# Minibinder mutations against a Streptomyces DUF1877 family protein

The target is a DUF1877 family protein from an unclassified Streptomyces.

Target sequence: MARYIVIFLAPDDETAAATRLQGPGEAFESVTCHFMEPDTAIAEWDMYFEEPSAEAPPVEQLYAWRPWPEWVTAPLNDGVEVFALPQRLTRALANATSVELENLAGRWTNRLRSEEGDDMTDDDLLAVLQGIARLAASAVNTGGGLYSWSC

Starting binder: VDREFIERFQTAYREMLRGLEAAIASGAPPSEVASLAYRLGRFYSHFLRRLGRRIERERRRRQ

Here is the predicted structure of the unmutated complex.
């Protein structure tokens, strides 16, 4: 089953951590999506802005990427995870052009198609990225951050 | 099952494992050690999903 994932705007790590048990809900501006691994998605986006290319590198290279998204809460092996998006990625998303988001969506789609096959999400990945970019602009404007909650 | 697929995984996994071992040996903060260990586990889970899909693809071809 694909994971339920909420990318959300929060003022700081402590506020984001407080969402662990019940999720961010409607109190936080957010984008909902469905993927297998939120931390690898964040790493893919970060890698794209740092090393743009039409074709995603081998998945092994993705798992070696630095910096990796950091937990905002300790991992408890219960399937619930809260990650912080790297600040440089949030800034890159906030400043991304439509063409950059389209190219990232294409690269990300190709990755997911390769790794998920018939189980690939039906989400409109460009729309997801556009929503996340709007959240990122808000985060930069308010001094907050972006976070990923998943179950 | 593609032997090259397995060997590329093993190579990458060993590199990640060496990185975790080096962090432990150097006295890295517990949070950093946990992060590296978690990433290693996630990479292995990713491999298992891909392996499962390759096995299923082979079964479908035998129909």
């Amino acid at each position: 089953m694909a994971r339920y994932i909420v990318i959300f705007l929060a003022p700081d790590d402590e506020t984001a951590a407080a969402t662990r048990l019940q999720g961010p809900g409607e109190a936080f501006e957010s984008v909902t999506c469905h993927f297998m691994e939120p931390d690898t998605a964040i790493a893919e986006w970060d890698m794209y802005f740092e090393e743009p290319s039409a074709e995603a590198p081998p998945v092994e290279q993705l798992y070696a990427w630095r910096p990796w998204p950091e937990w905002v809460t300790a991992p408890l092996n219960d399937g619930v995870e809260v990650f912080a998006l790297p600040q440089r990625l949030t800034r890159a998303l906030a400043n991304a052009t439509s063409v950059e988001l389209e190219n990232l969506a294409g690269r990300w789609t190709n990755r997911l198609r390769s790794e998920e096959g018939d189980d690939m999400t039906d989400d409109d990945l460009l729309a997801v990225l556009q929503g996340i970019a709007r959240l990122a602009a808000s985060a930069v404007n308010t001094g907050g951050g972006l976070y990923s909650w998943s179950c | 099952v593609d032997r090259e697929f397995i060997e590329r995984f093993q190579t990458a996994y060993r590199e990640m494992l060496r990185g975790l071992e080096a962090a432990i040996a150097s006295g890295a903060p517990p949070s950093e050690v946990a992060s590296l260990a978690y990433r290693l586990g996630r990479f292995y889970s990713h491999f298992l999903r891909r392996l499962g899909r390759r096995i299923e693809r082979e079964r479908r071809r035998r129909q």

All structures here are computer predictions, and every effect on binding is judged from them rather than measured.

## Helix 2 and the target's tryptophans

The first variant combines Tyr38Thr and Arg49Met, both on binder helix 2, and predicted affinity stays about where it was. Thr38 keeps the tyrosine's contact with target Trp71 but loses its hydrogen bond to Glu81. Met49 still lies against target Met36 but cannot form the salt bridge to Glu37. Binder His46 and Arg50 take up polar contacts with Glu37, which may compensate. The starting binder remains the working design.

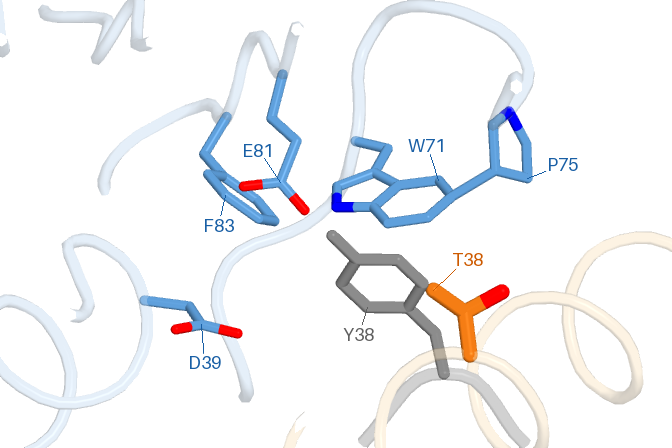
Tyr38Thr near target Trp71, Glu81 and Phe83, with the old side chain in gray, the new one in orange and target residues in blue. In every panel, a dashed line is a polar contact in that particular model; some don't hold up in repeat predictions, and the text doesn't count them.

If I had to sum up the prediction for Arg39Ile in a word, it would be "better". The binder's arginine touches target Trp68 and hydrogen bonds to the backbone of Trp65, but it also sits near another positive charge, target Arg66. Isoleucine gives up that bond and nestles against both Tyr63 and Trp68, while binder Tyr38 gains contact with target Phe83. My reading is that this aromatic patch favors a neutral side chain shaped to reach both rings. Ile39 joins the working design.

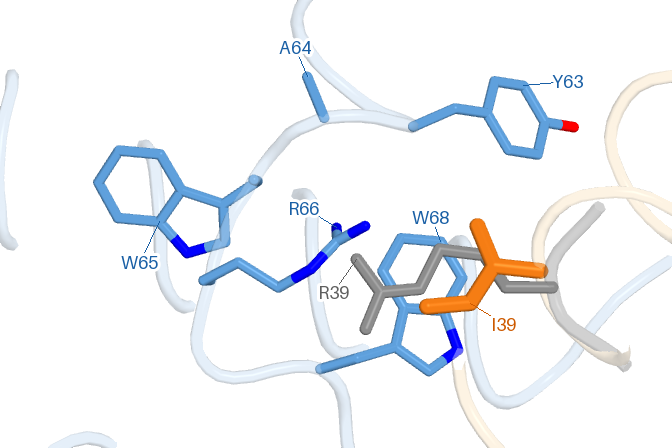
Arg39Ile with target Tyr63, Trp65, Arg66 and Trp68.

Relative to the working design, Ala34Val seems to leave predicted complex formation unaffected. This helix 2 alanine rests on target Trp71, whereas valine only grazes Pro75, and binder Tyr38 loses its contact with target Phe83. These losses apparently matter little, and Ala34 stays.

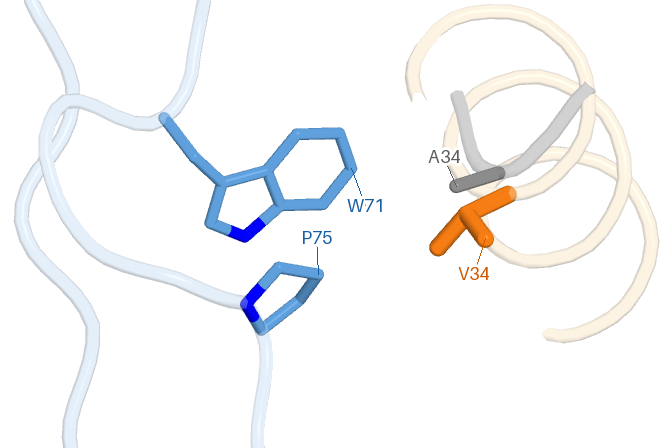
Ala34Val beside target Trp71 and Pro75.

Ala34Leu in the binder also leaves modelled binding as it is. Leucine makes fuller contact with target Pro75 than valine does, again in place of Trp71. It looks like an even trade of nonpolar surfaces, and the working design is unchanged.

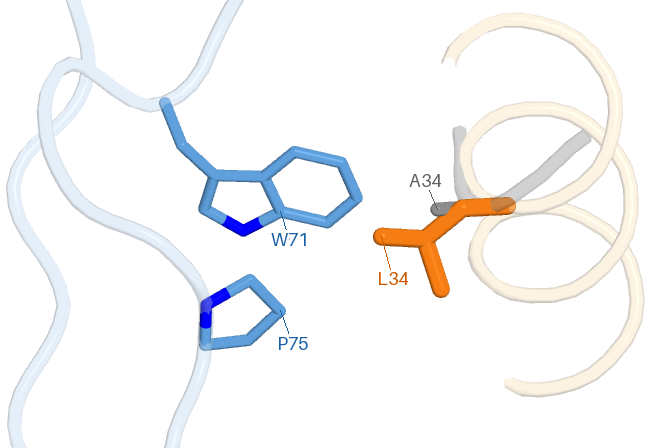
Ala34Leu beside target Trp71 and Pro75.

## Charged contacts and the helix 1 face

Next, Arg8Met with Arg42Met sharply weakens predicted affinity. In the working design, Arg8 on helix 1 forms a salt bridge with target Glu60. Arg42 on helix 2 pairs with target Asp39 and Glu81 and leans on Glu37 and Tyr63, despite the like charge of target Arg3 nearby.

The variant cannot be placed reliably on the target, so there are no new contacts to interpret. Methionine has reach but no charge, making the lost salt bridges a likely cause, although I cannot separate the two mutations. Both arginines stay.

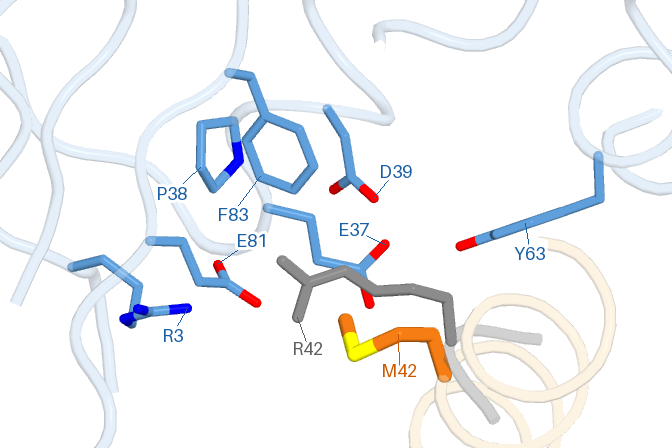
Arg42Met, with the variant laid onto the earlier design's pose, near target Arg3, Glu37, Asp39, Tyr63 and Glu81.

For Met16Phe, the computed verdict is "better". Methionine at this helix 1 position touches target Tyr63, and phenylalanine keeps that contact while extending to Ala64. A broad, rigid ring plausibly covers this part of the target helix more fully than a flexible chain. Phe16 is carried forward.

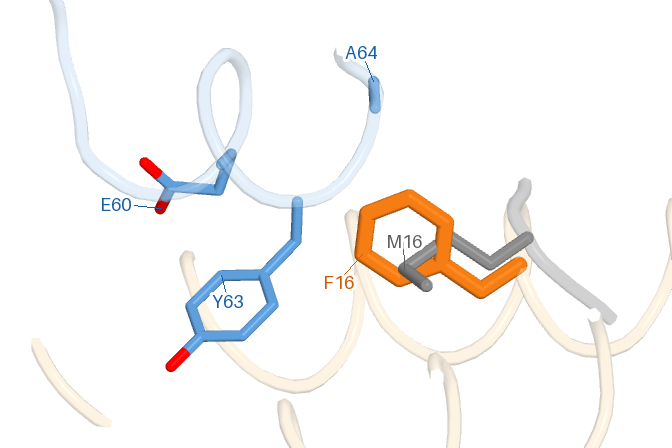
Met16Phe with target Glu60, Tyr63 and Ala64.

Compared with the working design, Leu36Glu on helix 2 has no clear effect on predicted complex formation. The leucine only brushes target Arg66, while glutamate forms a salt bridge with it. An ion pair at the margin of an interface may barely repay the cost of displacing water from its charges. Leu36 stays.

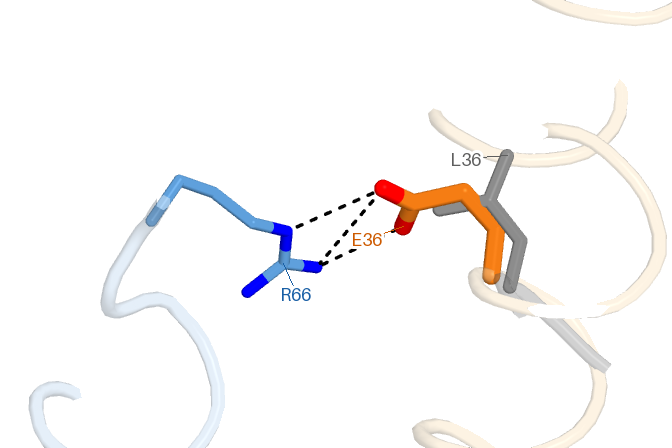
Leu36Glu next to target Arg66.

Arg8Asn with Arg42Leu in the binder greatly weakens modelled binding, and again no trustworthy arrangement of the complex emerges. Asparagine is polar but short and neutral, so it cannot replace the salt bridge to target Glu60. Leucine offers no charge to target Asp39 or Glu81. This suggests that at least one of the arginines is crucial, without showing which. Both are retained.

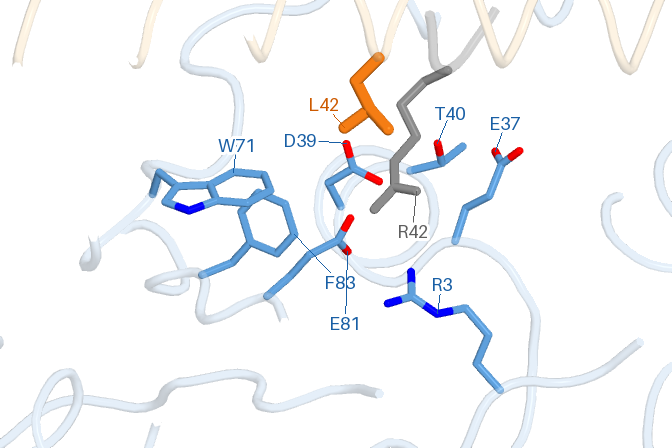
Arg42Leu among target Arg3, Glu37, Asp39, Glu81 and Phe83.

The combination of Phe16Met, Ala34Glu and Ile39Arg lowers predicted affinity by a wide margin. Met16 keeps target Tyr63 but loses Ala64. Arg39 hydrogen bonds to the backbone of target Tyr63 and Trp65, yet exchanges the nonpolar contact with Tyr63 for a place near positively charged Arg66. Binder Arg42 also loses Tyr63, while Glu34 settles against target Trp71.

Undoing the earlier gains at positions 16 and 39 probably explains the drop, although this variant cannot isolate the part played by Glu34. None of the mutations is kept.

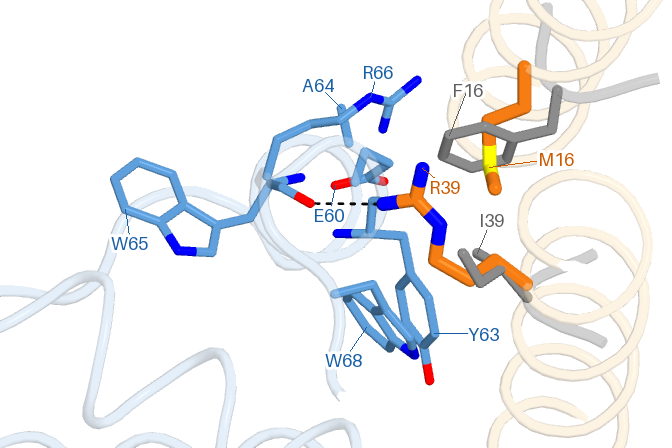
Ile39Arg and Phe16Met around target Tyr63, Ala64, Trp65, Arg66 and Trp68.

## Helix 2 along the target's Glu60 helix and nearby loops

Ser35Gln with Phe43Tyr comes out, in a word, better in the prediction. The longer glutamine contacts target Trp68, where serine touches Trp71. Tyr43 preserves the phenylalanine's fit against target Glu60 and Tyr63 and adds a hydrogen bond to Glu60. Binder Arg8 also comes to lie against Glu60. Either mutation could be responsible, and both enter the working design.

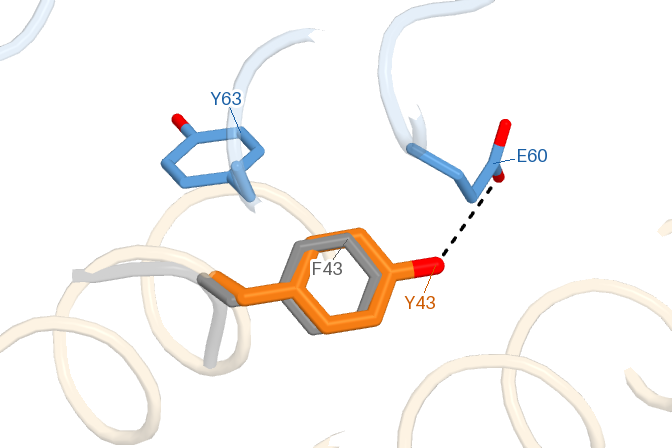
Phe43Tyr with target Glu60 and Tyr63.

Against this working design, Ala34Glu alone seems to leave predicted complex formation unchanged. Glutamate rests on target Trp71 as alanine does, with no new polar partner. Position 34 therefore looks tolerant, which points further toward positions 16 and 39 as the source of the earlier triple mutant's loss. Ala34 stays.

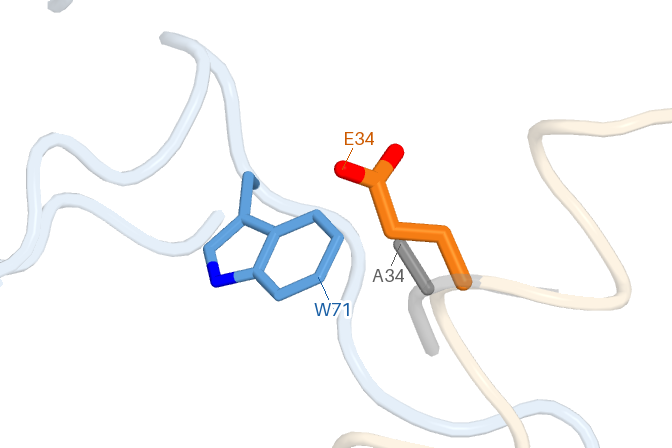
Ala34Glu against target Trp71.

Arg50Met in the binder leaves modelled binding about the same. This helix 2 arginine lies along target Glu115 and forms a salt bridge with it, while methionine keeps only the nonpolar contact. The charge pairing with this loop appears dispensable, but its removal brings no gain here, so Arg50 stays.

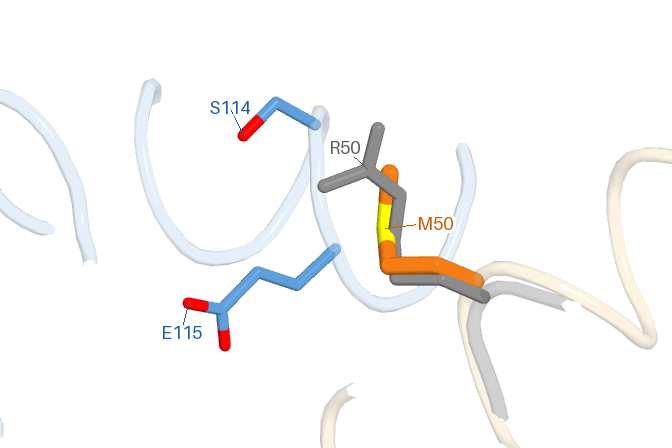
Arg50Met near target Ser114 and Glu115.

Together, Phe16Leu and Ile39Leu reduce predicted affinity substantially. Leu16 touches target Glu60 and Tyr63 but no longer Ala64, and Leu39 keeps Trp68 but loses Tyr63. Elsewhere, binder Gln35 leaves target Trp68, Arg8 no longer lies against Glu60, and Tyr43 loses its hydrogen bond to Glu60.

Both replacements are hydrophobic, so I infer that shape matters at one or both sites. Leucine lacks phenylalanine's flat ring and branches farther from the backbone than isoleucine. The working design keeps Phe16 and Ile39.

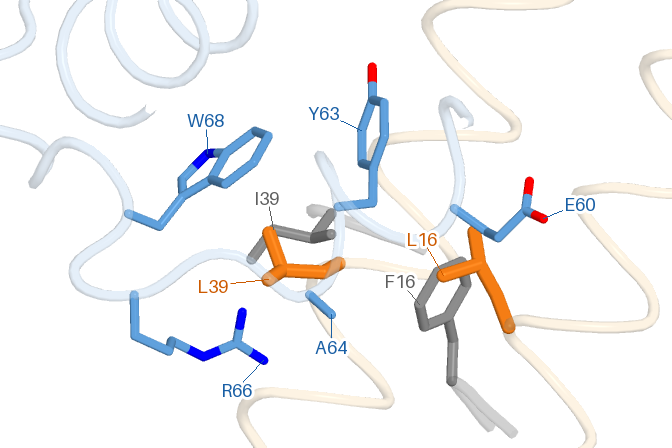
Ile39Leu and Phe16Leu around target Glu60, Tyr63, Ala64 and Trp68.

## The acidic loop and the aromatic surface

My one-word summary of the prediction for Ala12Gly, Gly19Arg and Arg50Met is "neutral". On helix 1, Gly12 loses the alanine's contact with target Glu60, and Arg19 brings a positive charge near target Arg66, where glycine has no lasting contact. Met50 again touches target Glu115 without a salt bridge. New contacts from binder Phe16 to target Glu60 and from binder Tyr38 to target Glu81 may offset the costs. Nothing is carried forward.

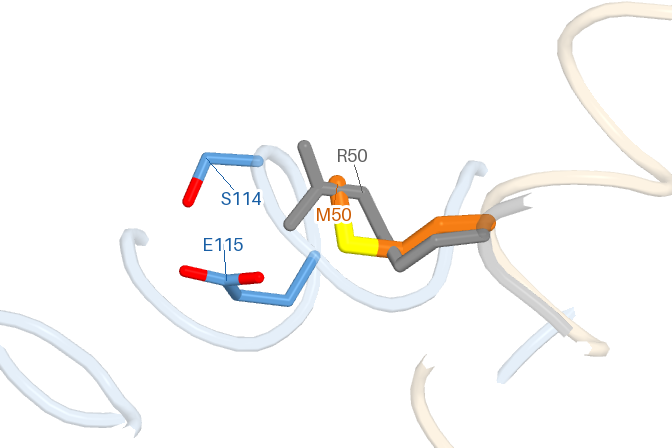
Arg50Met with target Ser114 and Glu115.

Relative to the working design, Arg49Ala with Arg53Gln is predicted to disfavor complex formation. Arg49 rests on target Met36 and forms salt bridges with Glu37 and Glu116, whereas alanine makes only glancing contact with Glu116. Farther along helix 2, Gln53 preserves the arginine's contact and backbone hydrogen bond with target Glu116.

The visible losses are at position 49, but both mutations remove positive charge beside an acidic loop, so either may contribute. The earlier variant containing Met49 held level while still touching target Met36, which hints that reach matters too. Both arginines stay.

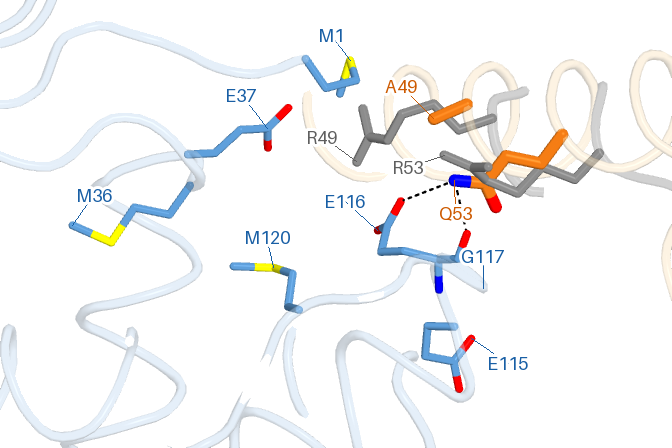
Arg53Gln and Arg49Ala near target Met36, Glu37, Glu115 and Glu116.

Tyr38Phe, Tyr43Phe and Arg50Met in the binder together strengthen modelled binding. The rings keep their places, Phe38 on target Trp71 and Phe83, and Phe43 on Glu60 and Tyr63, while the hydrogen bonds to Glu81 and Glu60 disappear. Met50 trades target Glu115 for Val59 and Glu116.

Binder Arg42 gains close contact with target Asp39, and binder His46 gains a hydrogen bond to target Tyr63. Meanwhile, binder Gln35 loses target Trp68, His46 loses Glu115, and Arg49 loses its salt bridge to Glu116. The hydroxyl groups appear unnecessary, and a snugger fit may explain the gain, but no single mutation can take the credit. All three join the working design.

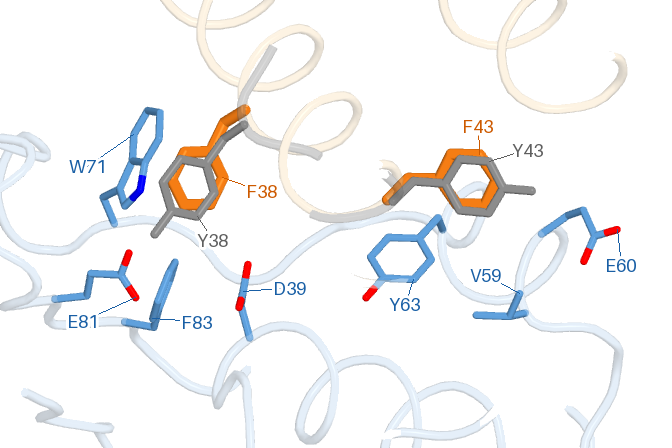
Tyr38Phe and Tyr43Phe with target Glu60, Tyr63, Trp71, Glu81 and Phe83.

With Ala12Gln and Ile39Thr, predicted affinity falls steeply. Gln12 touches target Glu60 just as alanine does. Threonine branches like isoleucine but is smaller and polar, and it keeps target Trp68 while losing Tyr63. Every tested alternative to Ile39 lacks that nonpolar contact, making it my leading suspect, although Gln12 is never tested alone. Neither mutation is kept.

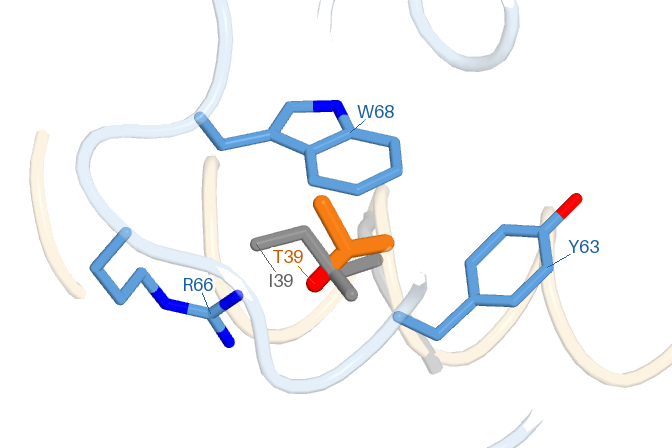
Ile39Thr near target Tyr63, Arg66 and Trp68.

## What this target wants from a binder

The best design overall differs from the start by Met16Phe, Ser35Gln, Tyr38Phe, Arg39Ile and Arg50Met. It is predicted to bind far better, with a confidently modelled interface.

Final binder: VDREFIERFQTAYREFLRGLEAAIASGAPPSEVAQLAFILGRFYSHFLRMLGRRIERERRRRQ

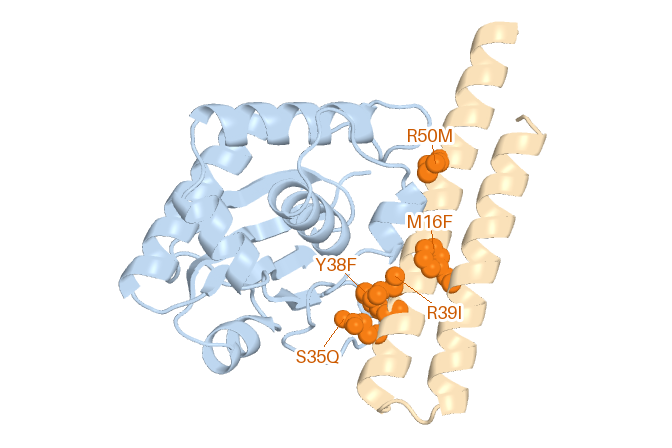
The whole final complex, with the target in pale blue, the binder in pale orange and side chains that differ from the start as orange spheres.

The predictions favor well-fitted nonpolar side chains around target Tyr63. The clearest cases, each supported by a single mutation, are binder Ile39 spanning target Tyr63 and Trp68, and binder Phe16 covering target Tyr63 and Ala64. Binder Phe43 adds a ring against the same target helix, and binder Phe38 covers target Trp71 and Phe83. Neither needs a hydroxyl.

They also favor positive charge facing the target's acids. Binder Arg8 meets target Glu60 and Glu116, and binder Arg42 meets target Glu37, Asp39 and Glu81. Farther along helix 2, His46, Arg49, Arg53, Arg54 and Arg57 engage the target's acidic loop from Glu115 to Asp118. Binder position 50 accepts methionine, position 34 tolerates varied side chains, and a salt bridge from position 36 adds no clear benefit.

The predictions argue against neutralizing binder Arg8 and Arg42 together, or trimming Arg49 while neutralizing Arg53. They also argue against arginine at binder position 39, beside target Arg66, and against combinations that pull positions 16 and 39 off their nonpolar contacts, even when the substitutions look conservative.